Designing a minibinder against a Myxococcota host attachment protein

The target is the protein required for attachment to host cells from Myxococcota, possibly just one domain of it.

Target sequence: MESTWFVVADRSQALLFEVHGSRMKPTLTPIETLESPERPRYERRGGQSSASGRRDLVSETRGAAEEQDSKFVRQIVERLTQAQHQRQFGRLVIAAPADFVGRLREVARGSLQKSVVREIIGDYTNDSVQALQERARRHEWLH

Starting binder sequence: MRFTPAELRDARYALARLRKNRRFFAAAGEGPDSPNMRKKRAAFLRKLERKYGRERARAVSRRVERALQ

The predicted pose of the binder on its target:
């Protein structure tokens, strides 16, 4: 089991890469992106301030946000489980915010959990591929 | 054709996401009409169809496609 996948995620998106090359010059081949099932919701564009929109907003917003995060995490885990089942990787490196990594661990089961060889805390979803490659080289993320 | 504010917001979101996906797959050497990009555009269209129906979704999608080029 030699192939390594690198997943860079936050609560809105996940970027999936296959890792190639040496540890001195790792390269990342884009495989796929995943987007949260719902498009990102921002506060109304500023002018809608009474806007807390009080349909039990405090409780409902917290619960809805947690449910959205849970749905997206399950989507990611399902996709990675499928790829593992198809033998597309044996090692998995994940870079995501701390709470998201925690949710991934809660949902991931069995052999998928065992494939995760490293967790990197942070949100790197807006880095270019070249920037990610340089960070991975410099900090030895993918060894 | 005249679009509602909701349709325009969805179009802007889809365009932003499709542009980001295009850059992502371009780093792998894929062209803007690769199978991966076609899949992403199809997924967006299916979302619009569920929300607005086929006619409106196609109209919004055409606007997005024109802007994407």
């Amino acid at each position: 089991m030699e192939s390594t996948w690198f997943v860079v995620a936050d609560r809105s998106q996940a970027l999936l890469f296959e890792v190639h090359g040496s540890r001195m010059k790792p390269t990342l081949t884009p495989i796929e992106t995943l987007e949260s099932p719902e498009r990102p919701r921002y506060e109304r564009r500023g002018g809608q301030s009474s806007a807390s929109g009080r349909r039990d907003l405090v409780s409902e917003t917290r619960g809805a946000a947690e449910e959205q995060d849970s749905k997206f995490v399950r989507q990611i885990v399902e996709r990675l489980t499928q790829a593992q089942h198809q033998r597309q990787f044996g090692r998995l490196v994940i870079a995501a915010p701390a709470d998201f990594v925690g949710r991934l661990r809660e949902v991931a089961r069995g052999s998928l959990q065992k494939s995760v060889v490293r967790e990197i805390i942070g949100d790197y979803t807006n880095d270019s591929v070249q920037a990610l490659q340089e960070r991975a080289r410099r900090h030895e993320w993918l060894h | 054709m005249r679009f509602t504010p909701a349709e325009l917001r969805d179009a802007r979101y889809a365009l932003a996401r499709l542009r980001k996906n295009r850059r992502f797959f371009a780093a792998a050497g894929e062209g803007p009409d690769s199978p991966n990009m076609r899949k992403k555009r199809a997924a967006f269209l299916r979302k619009l169809e569920r929300k607005y129906g086929r006619e409106r979704a196609r109209a919004v999608s055409r606007r997005v496609e024109r802007a994407l080029q």

All structures here are computer models, and the effects on binding are predicted from them, not measured.

The first variant is F24M, in binder helix 1, where the phenylalanine lies against target L15, F17, P30, E32 and T33. The replacement is predicted to be highly damaging. The binder no longer docks convincingly, probably because a flexible methionine cannot cover this partly hydrophobic patch as a flat ring does.

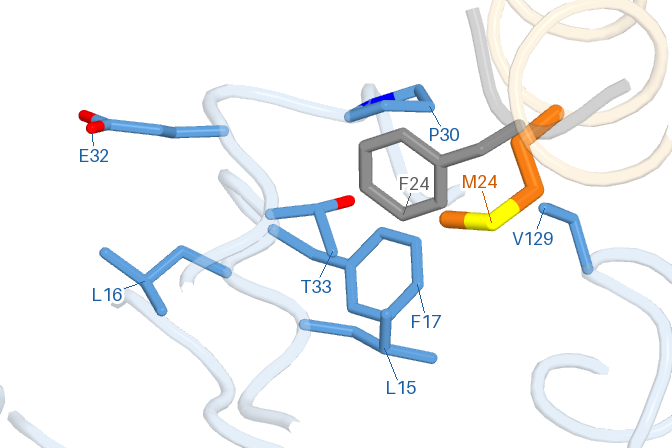
F24M near target L15, F17 and P30, with the old side chain gray, the new one orange and target residues blue. Here and below, any dashes link polar atoms that lie close in one sampled model; a bond that most other predictions lack is treated as absent in the text.

F24R puts arginine in place of the same ring on the same patch. This is expected to reduce affinity sharply. No reliable binding mode emerges, and burying a charge against target L15 and F17 is a likely cost.

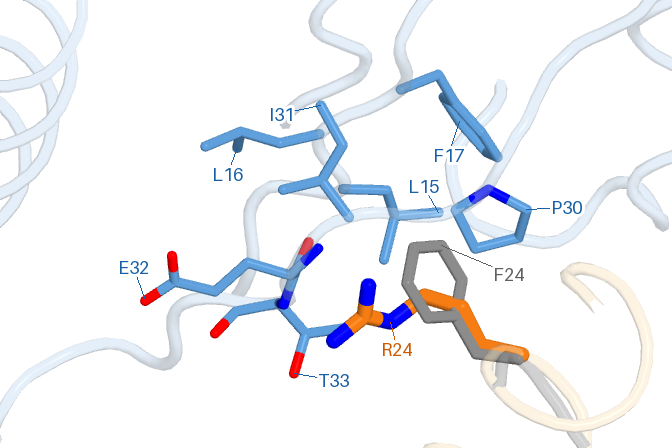
F24R laid onto the parent's pose, near target L15, F17 and P30.

Next door, F25L replaces a ring that rests on target E32. Binding is predicted to diminish greatly. The model cannot place this binder with confidence, which suggests that hydrophobicity alone does not substitute for the ring's shape.

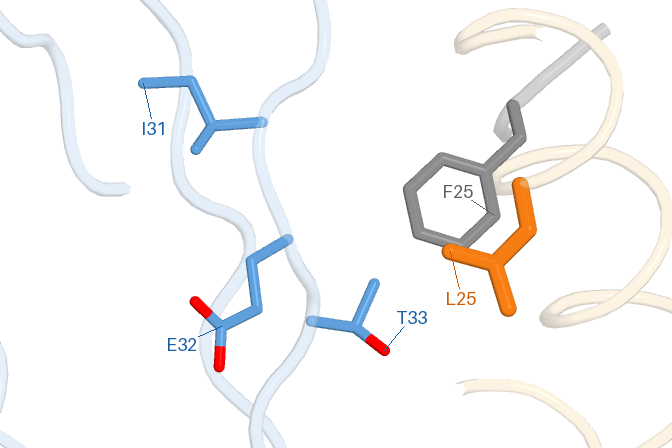
F25L beside target I31, E32 and T33.

In helix 2, K40Q changes a lysine that touches target T33, hydrogen bonds to its backbone and side chain, and forms a salt bridge with target E35. The change is predicted to be deleterious. Docking becomes uncertain, plausibly because glutamine is shorter and has no charge to pair with the glutamate.

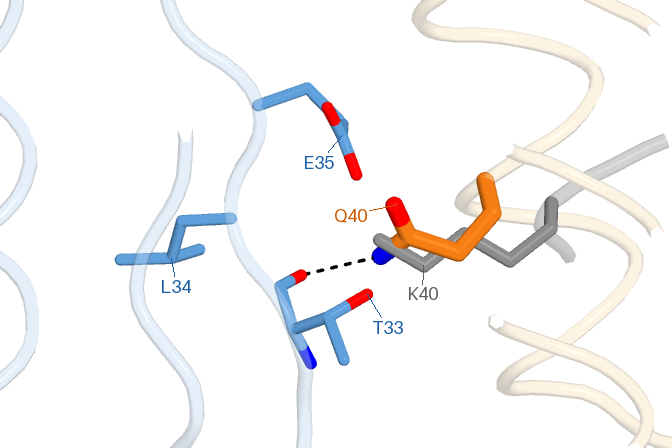
K40Q beside target T33, L34 and E35.

A28W swaps a helix 1 alanine touching target P30 for tryptophan. It is expected to reduce affinity substantially. No dependable arrangement is found, perhaps because the indole is too large for such a close approach.

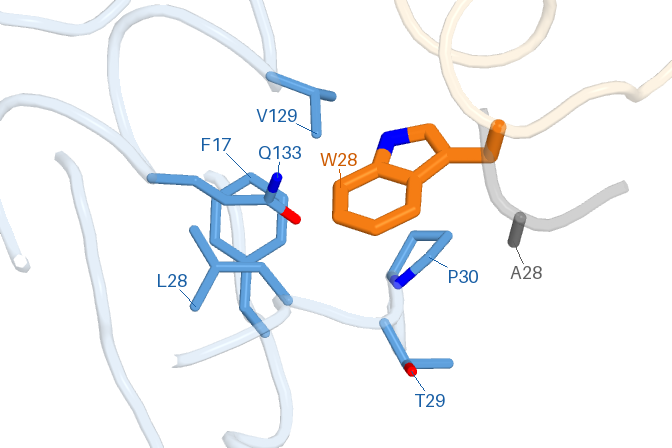
A28W near target F17, P30 and V129.

A6E alters an early helix 1 position with no consistent target contact. The replacement is predicted to be beneficial, and it joins the parent sequence, the best design so far, on which new variants are built. Binder E6 also lacks a steady partner in this model, and binder K20 loses a hydrogen bond to target Q13, so the contacts do not explain the gain.

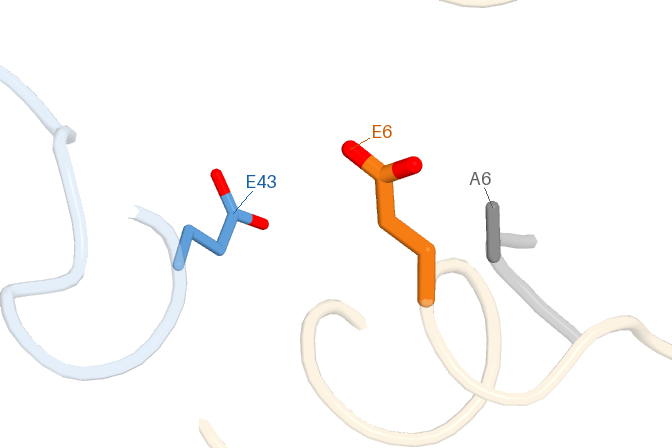
A6E with target E43.

F25E puts a carboxylate where the binder's ring meets target E32. This is predicted to be severely damaging. The binder has no trustworthy placement. Charge repulsion may contribute, although the leucine result suggests that losing the ring is costly in itself.

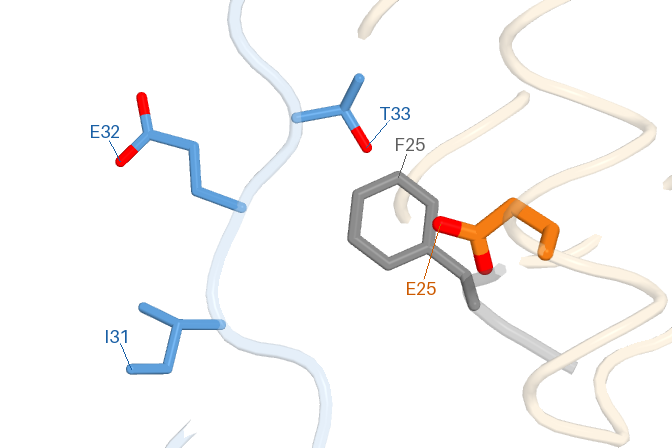
F25E beside target I31, E32 and T33.

R17S shortens a helix 1 arginine that, in the current parent, leans on target S12 and hydrogen bonds to its backbone. The variant is expected to enhance affinity and becomes the parent sequence. The serine only grazes target Q13 and E35, and binder F25 leaves target E32. However, binder K20, N21 and R23 gain hydrogen bonds to target T125, Q13 and the N126 backbone, respectively. A small side chain may let the helix settle so that its neighbours reach these partners.

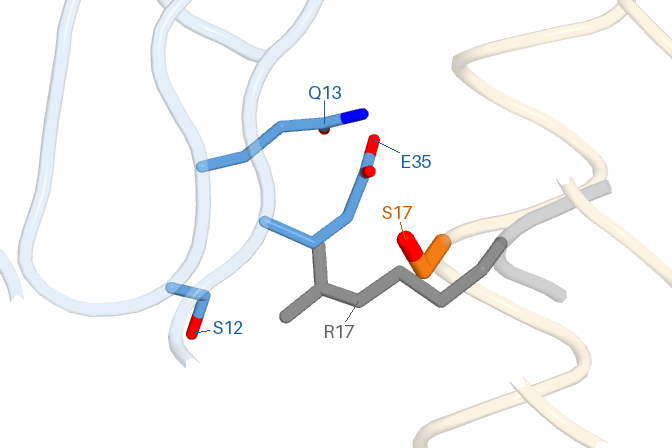
R17S near target S12, Q13 and E35.

K40S removes the lysine that hydrogen bonds to target T33 and pairs with target E35. It is predicted to diminish binding greatly. Serine hardly reaches T33, and the binder shifts. Binder K20 and N21 pick up contacts, but target R39 loses its contact with binder R9 and the salt bridge that binder E6 makes in the current parent. As with glutamine, the missing reach and charge are the likely cause.

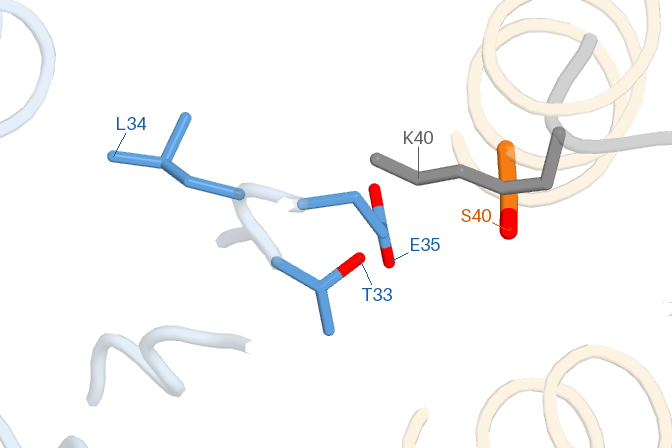
K40S beside target T33, L34 and E35.

Y13V replaces a helix 1 tyrosine that lies across target S12, R39 and P40 and hydrogen bonds to the S12 backbone. The result is predicted to be strongly deleterious. Valine makes no lasting contact, the binder moves, and its E6 and R9 part from target R39. The large ring probably anchors this end of the helix.

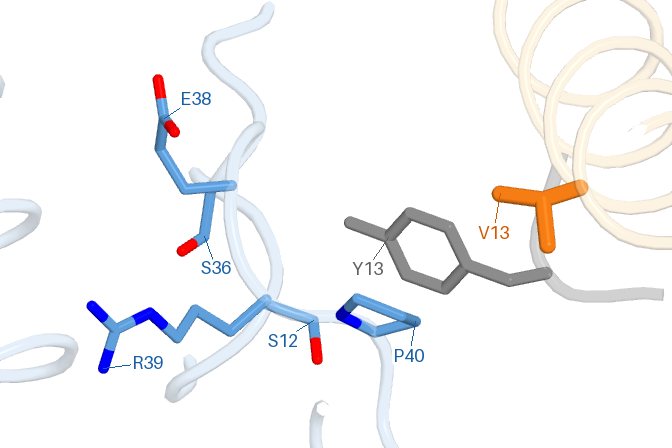
Y13V near target S12, R39 and P40.

A27L enlarges the helix 1 alanine that sits against target V129. Affinity is expected to be much reduced. The docking is unreliable, suggesting that this spot has room for a methyl group but not a leucine, even with a hydrophobic partner.

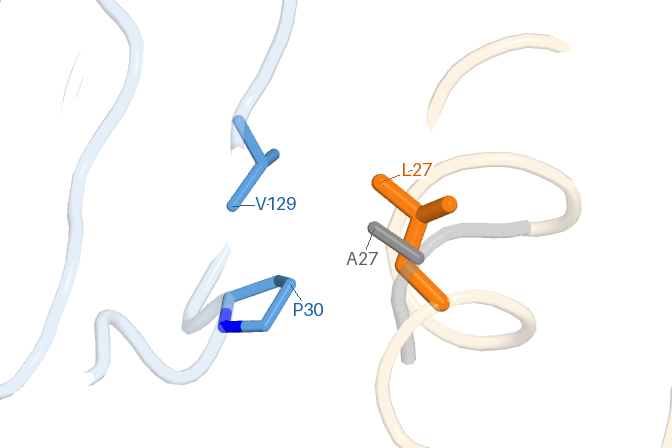
A27L beside target P30 and V129.

S17K puts a long, positive side chain where the binder's serine lightly brushes target Q13 and E35. This is predicted to diminish binding, so serine stays. The lysine hydrogen bonds to target S12 and contacts Q13, while binder R23 loses its bond to the target N126 backbone. Arginine and lysine both seem to make local contacts here at the expense of the fit farther along.

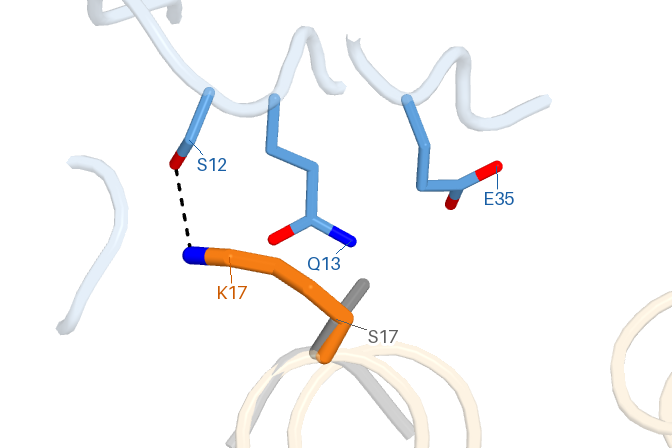
S17K near target S12, Q13 and E35.

R9A trims a helix 1 arginine that presses against target R39, placing like charges together. The replacement is predicted to be advantageous and is carried into the parent sequence. Alanine makes only faint contact with R39, so relief of repulsion probably outweighs the lost packing.

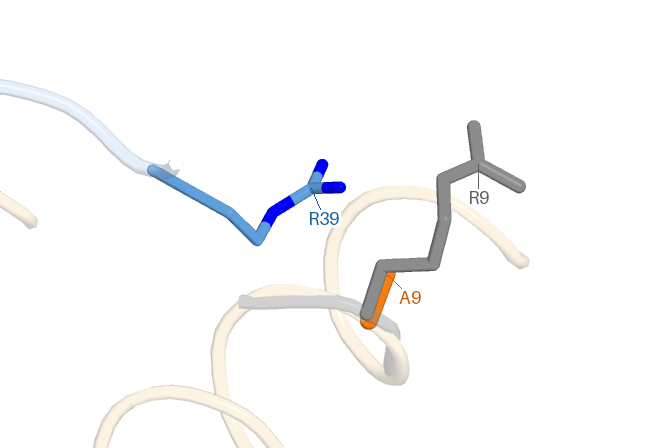
R9A beside target R39.

In helix 2, A43E changes an alanine with no regular target partner. It is predicted to be neutral and is not kept. The glutamate touches target E35, while binder N21 gains contact with target T33 and loses its hydrogen bond to target Q13. These changes may roughly cancel.

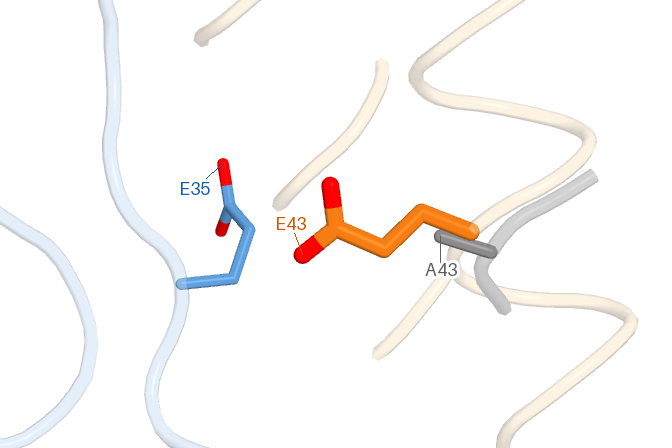
A43E beside target E35.

F24D places aspartate at the binder position whose ring now covers target L15, F17 and P30 through T33. It is expected to reduce affinity drastically. No credible complex forms in the model, presumably because a short, charged group cannot supply the ring's broad nonpolar surface.

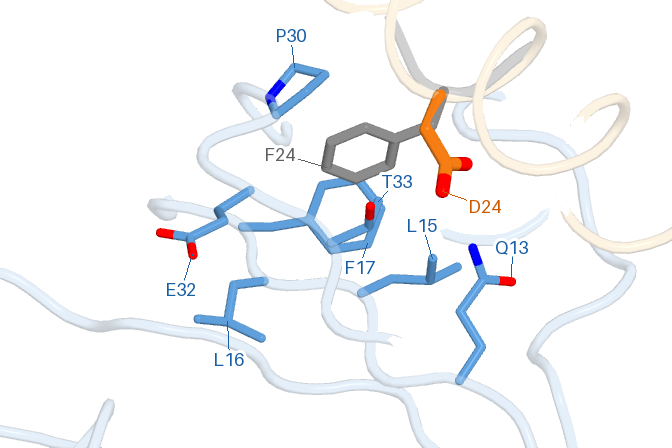
F24D laid onto the parent's pose, near target L15, F17 and P30.

R22E reverses the charge of a helix 1 residue that makes no persistent target contact. This is predicted to be deleterious. The glutamate has no steady partner either, yet binder N21 loses its hydrogen bond to target Q13, and binder R23 loses its contacts with target N126 and S128. The effect looks indirect, possibly through altered charge interactions within the binder.

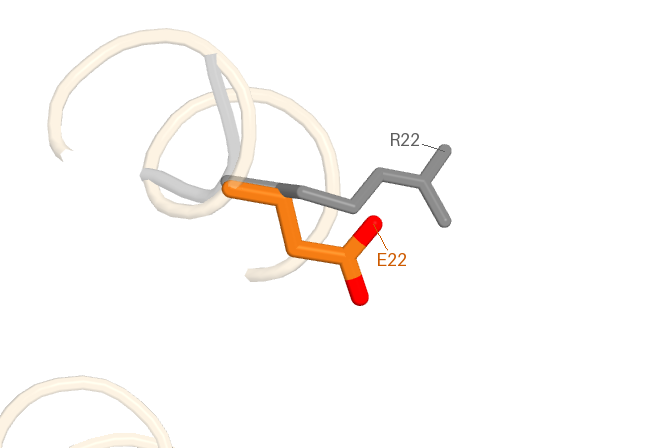
R22E, with no target residue close enough to be drawn.

The best design overall is A6E/R9A/R17S. It has a confidently modelled interface, and the replacements together are predicted to boost binding greatly over the start.

Final binder sequence: MRFTPEELADARYALASLRKNRRFFAAAGEGPDSPNMRKKRAAFLRKLERKYGRERARAVSRRVERALQ

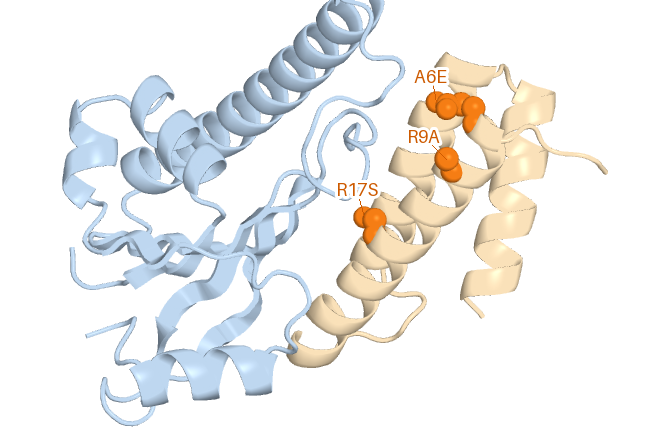
The final complex, with the target pale blue, the binder pale orange and the A6E/R9A/R17S side chains as orange spheres.

For this target, the predictions favor aromatic anchors on binder helix 1: F24 on the patch around target L15, F17 and P30, and Y13 against target S12, R39 and P40. They also favor keeping binder F25, although it has no steady contact in the final model. Alanine suits binder positions 27 and 28, facing target V129 and P30.

Among the polar contacts, the models prefer lysine at binder position 40 to reach target T33 and E35. They prefer a small serine at 17, which appears to help binder K20, N21 and R23 engage the surface around target Q13 and N126. Near target R39, the preferred binder has acidic E6 and D10 forming salt bridges, and an uncharged alanine at 9.

The predictions argue against removing those rings, adding bulk at binder positions 27 or 28, shortening K40, placing long positive side chains at 9 or 17, or reversing the charge of R22.